Biochemist: The target is the flagellar protein FliL from Chromatiales, possibly just one domain of it: MIESVSHVSLNLFRHCPVRICALLCAISMAQPATAEAEAPPAQAVYESLGPDFTVNLKGSSHYVRVGVQVSTKNPDTVEEIKTHQAALRHAMVLLFSEQTYKGLSKSTQQHKLRLQALDAAISALDEVKANSELTGLYFTRFVME

The starting design is a 63-residue minibinder: MYLIYLKRGKSWELDEKTDLSREEIIELLRKKGYEVEEYPDDEIFKATKDGTIIRIFYAGERQ

Predicted structure:
């Protein structure tokens, strides 16, 4: 099978099949009866914010192309993400358009931008009075041109 | 949780989200022959091997 970590991917897990979903979640079904009485720990659900964003950077002819994914453990928030894609995407465009090429050249700024994007996504959901319990935001792709 | 990015051309692409500890990630990378560059900031570090560039970010997310 995929025997080697192949030069670019880290095979960090000793079990082979699932790899990608990296989440203990690809399990068999519900297990028998343990302390099932309490709700099991919520699993994070990841939702894409549609196609990659392509946004011109402030004060230059450069642009950024970013794929964005958000996560939540609250099923009500999952539905809000799907319902309010346009508001979420608009908030991302506004945030990315405020960035400069020079600033984004630093990895620390890219990290900060991710955190700012999470806050912007939460605020966008709050503004439409939606459930906004996001646990994370992740850039699945990040390119500056 | 850590986010592991691979550089492909000009693109940084998220390869993996992992709950392994920082030390475990570094150990695995070094076993695979990567040179790991640690920054004073614990939240970011880099690894390189034969032109392959990996960037790792601490996401701070948790259960």
């Amino acid at each position: 099978m995929i025997e080697s970590v192949s030069h670019v991917s880290l095979n960090l897990f000793r079990h082979c099949p699932v790899r990608i979903c990296a989440l203990l979640c690809a399990i068999s079904m519900a297990q028998p009866a343990t302390a099932e009485a309490e709700a099991p720990p919520a699993q994070a659900v990841y939702e894409s914010l549609g196609p990659d964003f392509t946004v011109n950077l402030k004060g230059s002819s450069h642009y950024v192309r970013v794929g964005v994914q958000v996560s939540t453990k609250n099923p009500d928030t999952v539905e809000e993400i799907k319902t309010h894609q346009a508001a979420l995407r608009h908030a991302m465009v506004l945030l990315f358009s405020e960035q400069t090429y020079k600033g984004l050249s630093k990895s620390t700024q890219q990290h900060k931008l991710r955190l700012q994007a999470l806050d912007a996504a939460i605020s966008a959901l709050d503004e439409v009075k939606a459930n906004s319990e996001l646990t994370g935001l992740y850039f699945t792709r990040f390119v500056m041109e | 949780m850590y986010l592991i990015y691979l550089k492909r051309g000009k693109s940084w692409e998220l390869d993996e989200k992992t709950d392994l500890s920082r030390e475990e990630i570094i150990e695995l990378l070094r076993k695979k022959g990567y040179e790991v560059e640690e920054y004073p900031d614990d939240e970011i570090f880099k690894a390189t091997k034969d032109g392959t560039i990996i960037r790792i970010f601490y996401a701070g997310e948790r259960q």

Where do they meet?

Structural biologist: Binder strand 2 pairs with a target strand, Trp12 bonding backbone to backbone with the target's Phe142, and Leu14 with its Thr140. Around that, the binder touches the target's Tyr138 and Phe139, and helical residues such as Leu12, Thr108 and Arg114. Every structure and outcome here is a computer prediction of how the chains fit, not a measurement.

Biochemist: What does the swap Ile4→Val do in binder strand 1?

Structural biologist: Predicted affinity is about the same, so the start remains the working design. Ile4 has no consistent target contact, and the smaller valine only grazes the target's Leu10. Elsewhere, binder Glu16 gains a hydrogen bond to that leucine's backbone and binder Ile54 meets the target's Val8, to no evident benefit.

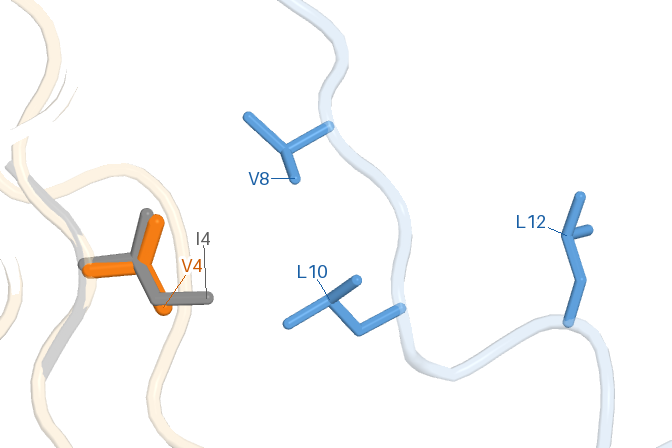
Ile4→Val near the target's Val8, Leu10 and Leu12, with the old side chain gray, the new one orange and target residues blue. Each close-up shows one of several predicted models, with close polar atoms joined by dashes; a bond that most other predictions lack is treated as absent in the text.

Biochemist: And Ile53→Lys, in strand 5?

Structural biologist: Computed binding goes up sharply, and this candidate becomes the working design. Neither side chain keeps contact with the target, but the backbone of binder Tyr58 gains a hydrogen bond to the target's Arg114. The effect looks indirect: perhaps a charged residue in place of a greasy one helps this strand settle.

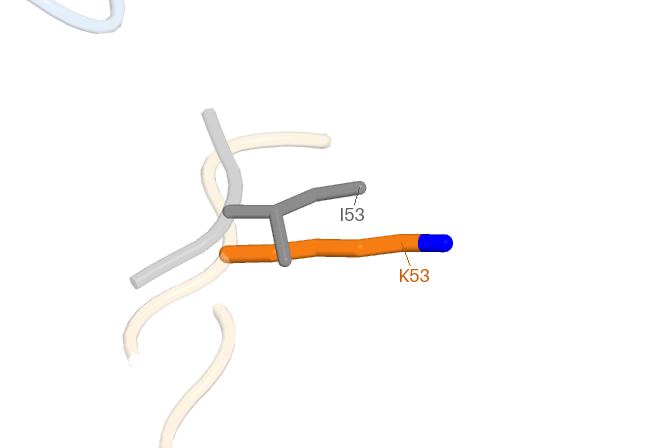
Ile53→Lys, with no target residue close enough to draw.

Biochemist: What about Gly60→Asn, in the loop after that strand?

Structural biologist: Predicted affinity is far lower, and the swap is dropped. Gly60 has no lasting target contact, and the candidate has no reliable placement on the target. Glycine allows unusual backbone shapes, which might matter, but the contacts offer no explanation.

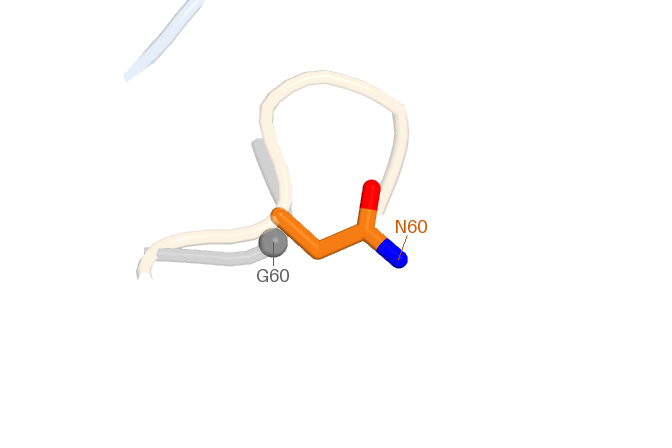
Gly60→Asn laid onto the earlier design's pose, with no target residue near enough to show.

Biochemist: How does Phe57→Leu fare in strand 5?

Structural biologist: Computed binding goes down steeply, so phenylalanine stays. Its ring rests against the target's Ser107, Gln110 and His111, whereas the leucine candidate cannot be docked with confidence. Leucine is hydrophobic too, so this helical patch probably needs the ring's broad, flat face.

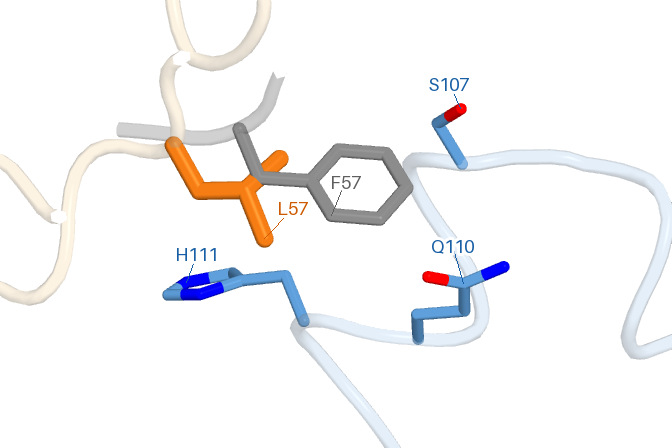
Phe57→Leu beside the target's Ser107, Gln110 and His111.

Biochemist: And Glu13→Trp, in strand 2?

Structural biologist: Predicted affinity is much lower, and we keep glutamate. It only brushes the target's Thr140 and Arg141, yet with tryptophan the binding arrangement becomes uncertain. A bulky ring may crowd the paired strands, or the negative charge near that arginine may be missed.

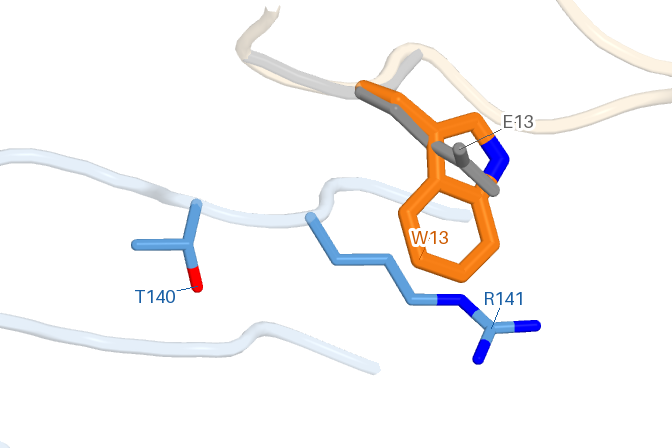
Glu13→Trp laid onto the earlier design's pose, by the target's Thr140 and Arg141.

Biochemist: What happens with Tyr2→Trp, in strand 1?

Structural biologist: Predicted affinity is higher, and Trp2 joins Lys53 in the working design. Neither ring holds a contact with the target. Further along, binder Trp12 now packs against the target's Phe142, so the larger ring may act through the binder's own sheet.

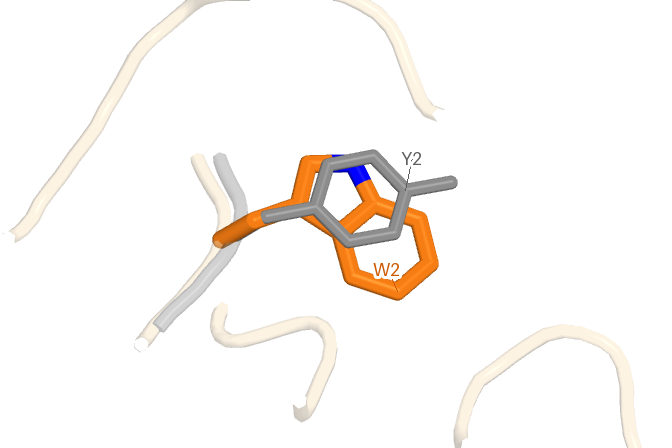
Tyr2→Trp, with no target residue within drawing range.

Biochemist: What about Ser11→Lys, in strand 2?

Structural biologist: Computed binding goes down a long way, so serine remains. It nestles against the target's Val143, and with lysine no dependable complex emerges. A long, charged side chain probably suits that close hydrophobic neighbor poorly.

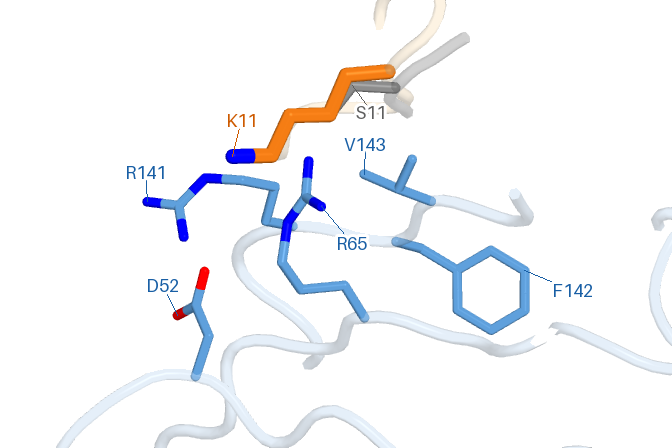
Ser11→Lys laid onto the earlier design's pose, with the target's Arg65, Arg141, Phe142 and Val143 among the residues shown.

Biochemist: And Lys17→Pro, further along that strand?

Structural biologist: Far lower predicted affinity leaves the working design unchanged. Lys17 lies against the target's Tyr46 and Tyr138 and hydrogen-bonds to its Gln69. The proline candidate has no convincing pose. Proline lacks the reach to cover those rings, and its constrained backbone probably distorts the strand too.

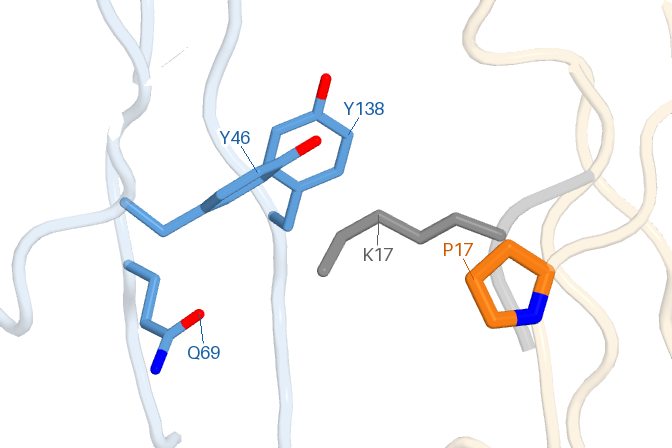
Lys17→Pro with the target's Tyr46, Gln69 and Tyr138.

Biochemist: What does Arg62→Lys do in the binder's tail?

Structural biologist: Computed binding holds about level, and arginine stays. Arg62 packs against the target's Leu118, Ile122 and Thr135, forms a salt bridge with Asp119 and bonds to the Thr135 backbone. Lysine keeps none of this, though binder Gln63 gains a backbone hydrogen bond to the target's Lys73. The arginine's contacts seem to matter less than their appearance suggests.

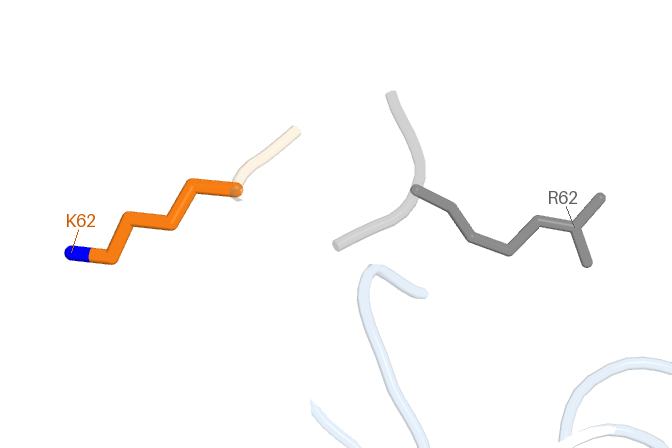
Arg62→Lys, with the old binder laid onto the new pose and no target residue close enough to draw.

Biochemist: How about Leu29→Phe, in the binder's helix?

Structural biologist: Predicted affinity is lower, so leucine is retained. Neither residue touches the target consistently, but the pose shifts. Binder Glu43 loses its hydrogen bond and packing with the target's His111, and binder Arg55 its bond to the target's Ser105 backbone, while binder Asp42 meets the target's Thr108. The larger ring may disturb packing within the binder, loosening its hold on the target helix.

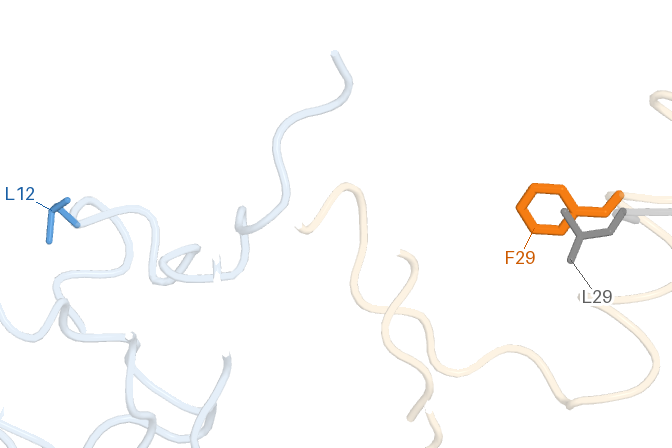
Leu29→Phe near the target's Leu12.

Biochemist: And Tyr5→Trp, in strand 1?

Structural biologist: Computed binding goes down heavily, and the swap is set aside. Tyr5 packs against the target's Phe139 and hydrogen-bonds to its backbone. With tryptophan, the binder's position is unresolved. The wider ring lacks tyrosine's hydroxyl, so it probably cannot reproduce that combination of fit and bonding.

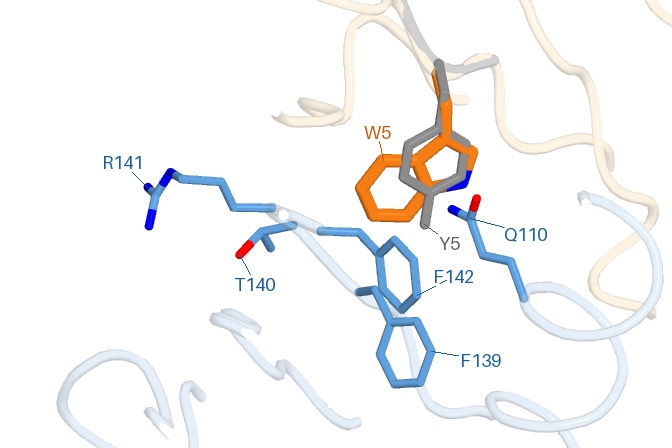
Tyr5→Trp laid onto the earlier design's pose, near the target's Gln110 and Phe139 through Phe142.

Biochemist: What comes of Glu16→Lys, in strand 2?

Structural biologist: Predicted affinity hardly moves, and glutamate stays. Glu16 leans on the target's Phe13, while lysine finds no regular partner. Both that contact and the sign of the charge appear unimportant here.

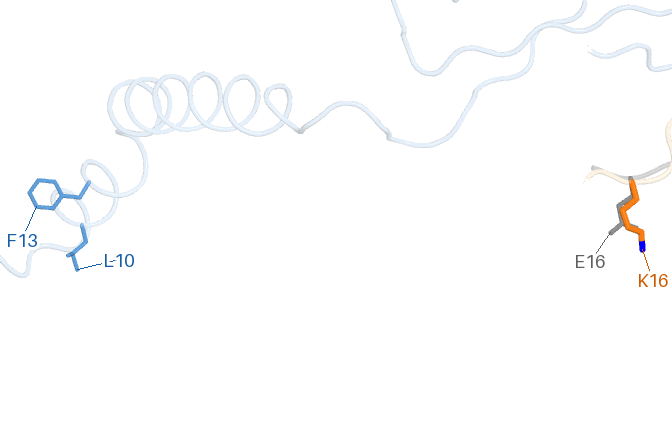
Glu16→Lys near the target's Leu10 and Phe13.

Biochemist: And Leu14→Tyr, in the same strand?

Structural biologist: Predicted affinity is much lower, so we keep leucine. Leu14 both pairs its backbone with the target's Thr140 and packs against it. The tyrosine candidate yields no trustworthy pose. Its ring or its polar hydroxyl may not fit where the strands come so close.

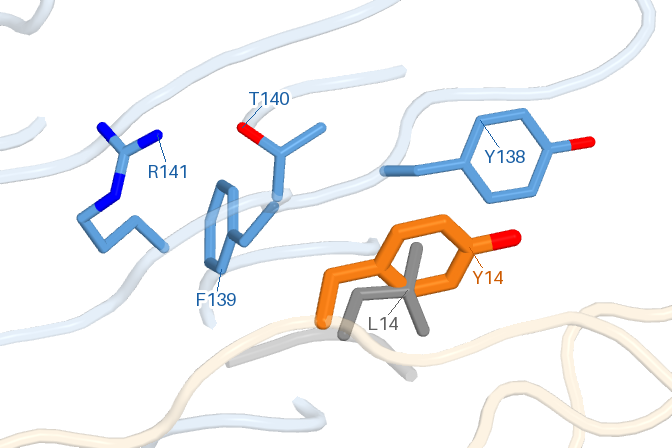
Leu14→Tyr laid onto the earlier design's pose, beside the target's Tyr138 through Arg141.

Biochemist: What about Glu61→Arg, in the tail?

Structural biologist: Computed binding is essentially unchanged, as is the working design. Glu61 just skims the target's Thr135, and arginine makes no stable contact. The pose shifts, and binder Arg62 loses its packing on the target's Leu118 and its salt bridge with Asp119. Again, the tail's grip seems dispensable.

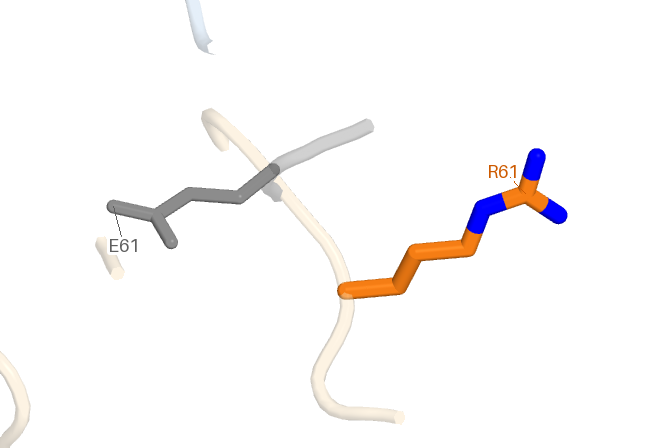
Glu61→Arg, with the old binder laid onto the new pose and no target residue near enough to show.

Biochemist: How does Leu14→Phe fare?

Structural biologist: Computed binding goes down drastically, and leucine stays. In place of its pairing and packing with the target's Thr140, there is no well-defined complex. Phenylalanine has no hydroxyl, so the trouble it shares with tyrosine is probably the rigid, bulky ring.

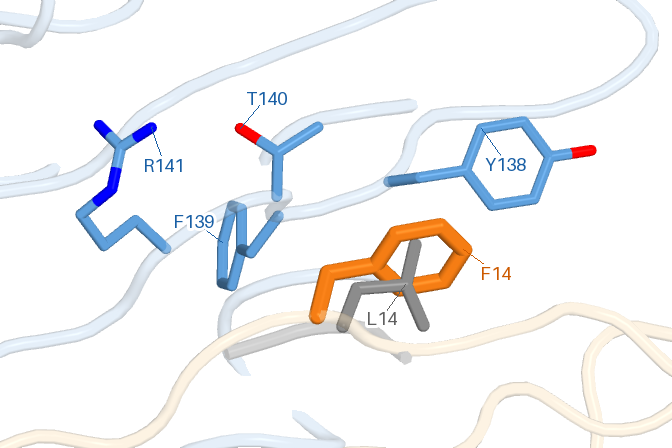
Leu14→Phe laid onto the earlier design's pose, beside the target's Tyr138 through Arg141.

Biochemist: And Gly60→Asn, now with Trp2 present?

Structural biologist: Predicted affinity is higher, and Asn60 enters the working design. Where glycine just grazes the target's Thr135, asparagine packs against its Leu115, plausibly giving the loop a foothold on the helix. Binder Asp15 gains a hydrogen bond to the target's Ser9, while binder Lys17 loses its bond to the target's Gln69. Only Trp2 separates this candidate from the earlier asparagine one, so the effect seems to depend on context, for reasons the contacts leave open.

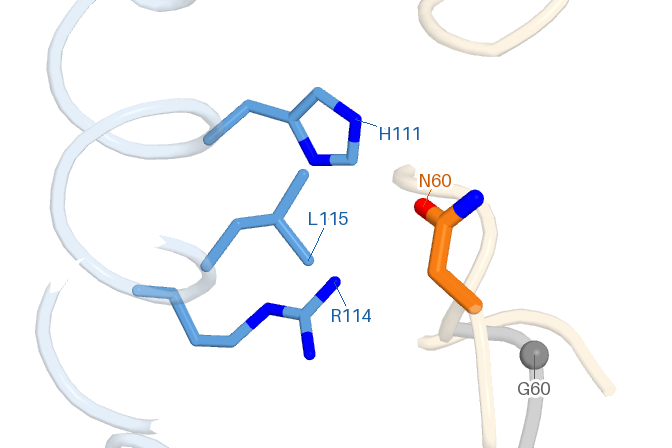
Gly60→Asn by the target's His111, Arg114 and Leu115.

Biochemist: What does Lys17→Met do?

Structural biologist: It leaves computed binding about where it is, so lysine remains. Methionine lies against the target's Tyr46 and Tyr138 just as lysine does. Binder Leu20 gains contact with the target's Phe13, while binder Leu28 loses the target's Leu12. Taken with proline, this suggests a long, flexible side chain matters more than charge.

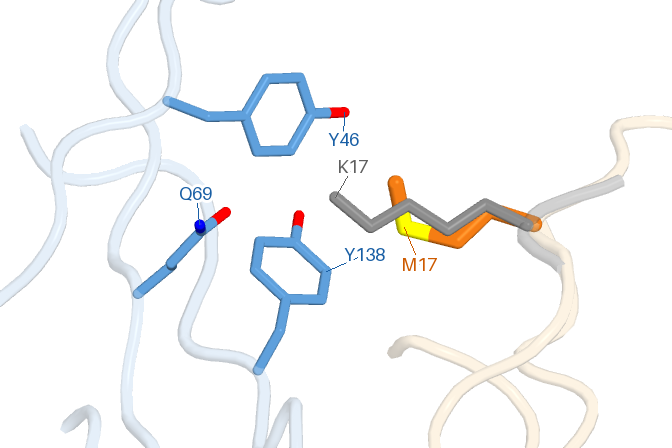
Lys17→Met with the target's Tyr46, Gln69 and Tyr138.

Biochemist: And Leu14→Tyr, now with Asn60 present?

Structural biologist: Predicted affinity is again far lower, and the swap is discarded. Leucine still pairs with and packs against the target's Thr140, while tyrosine leaves the docking uncertain. Asn60 apparently makes no room for a ring here.

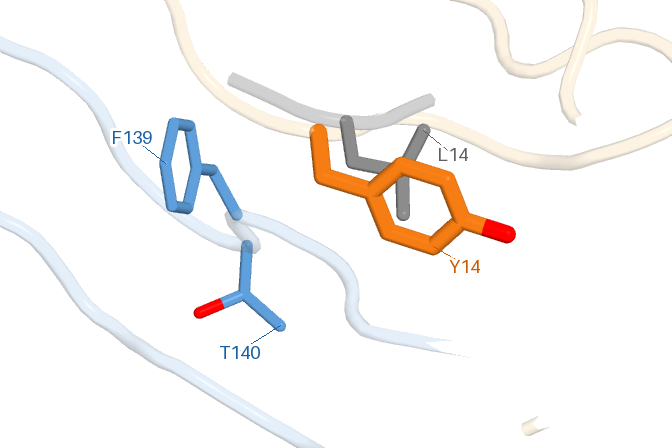
Leu14→Tyr laid onto the earlier design's pose, next to the target's Phe139 and Thr140.

Biochemist: What about Lys10→Ile, in the loop before strand 2?

Structural biologist: Computed binding goes down sharply, so lysine stays. It only lightly touches the target's Phe142, Val143 and Met144, yet the isoleucine candidate has no credible pose. Such faint contacts hardly explain that. Isoleucine branches close to the backbone and may suit the turn poorly.

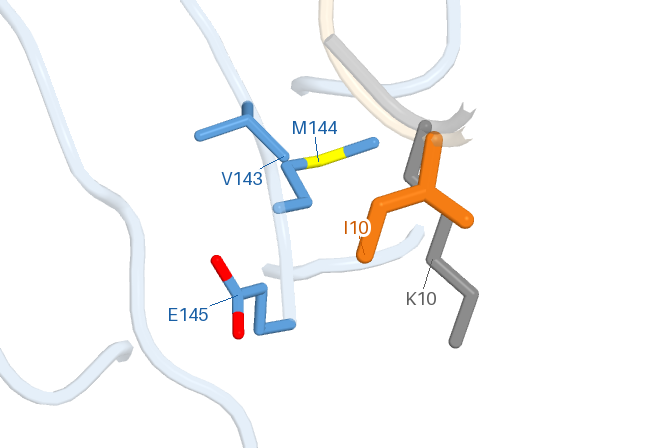
Lys10→Ile laid onto the earlier design's pose, near the target's Val143, Met144 and Glu145.

Biochemist: Which design comes out best overall?

Structural biologist: The one carrying Ile53→Lys, Tyr2→Trp and Gly60→Asn. Its predicted affinity is far higher than the start's, and its interface is modelled with confidence: MWLIYLKRGKSWELDEKTDLSREEIIELLRKKGYEVEEYPDDEIFKATKDGTKIRIFYANERQ

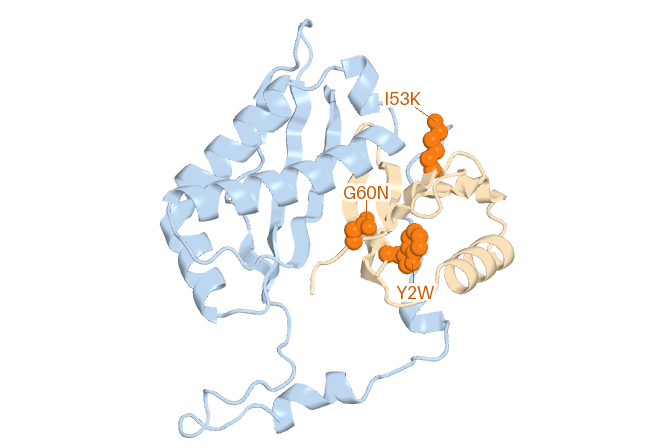
The whole final complex, with the target pale blue, the binder pale orange and side chains that differ from the start as orange spheres.

Biochemist: So what does this target want from a binder?

Structural biologist: The predictions favor strand pairing, with binder Trp12 against the target's Phe142 and a nonaromatic leucine at binder position 14 against its Thr140. They favor tyrosine at binder position 5 for the target's Phe139, a small residue at 11 beside its Val143, and a long, flexible one at 17 across its Tyr46 and Tyr138.

Along the target helix, they favor the ring of binder Phe57 by His111, binder backbone bonds to Arg114, and binder Asn60 against Leu115, provided Trp2 is present. Binder Trp2 and Lys53 appear to help indirectly, while binder positions 4, 16, 61 and 62 tolerate the swaps tried.

In the binder, they disfavor larger rings at 5, new rings at 13, 14 or 29, isoleucine at 10, lysine at 11, proline at 17 and leucine at 57.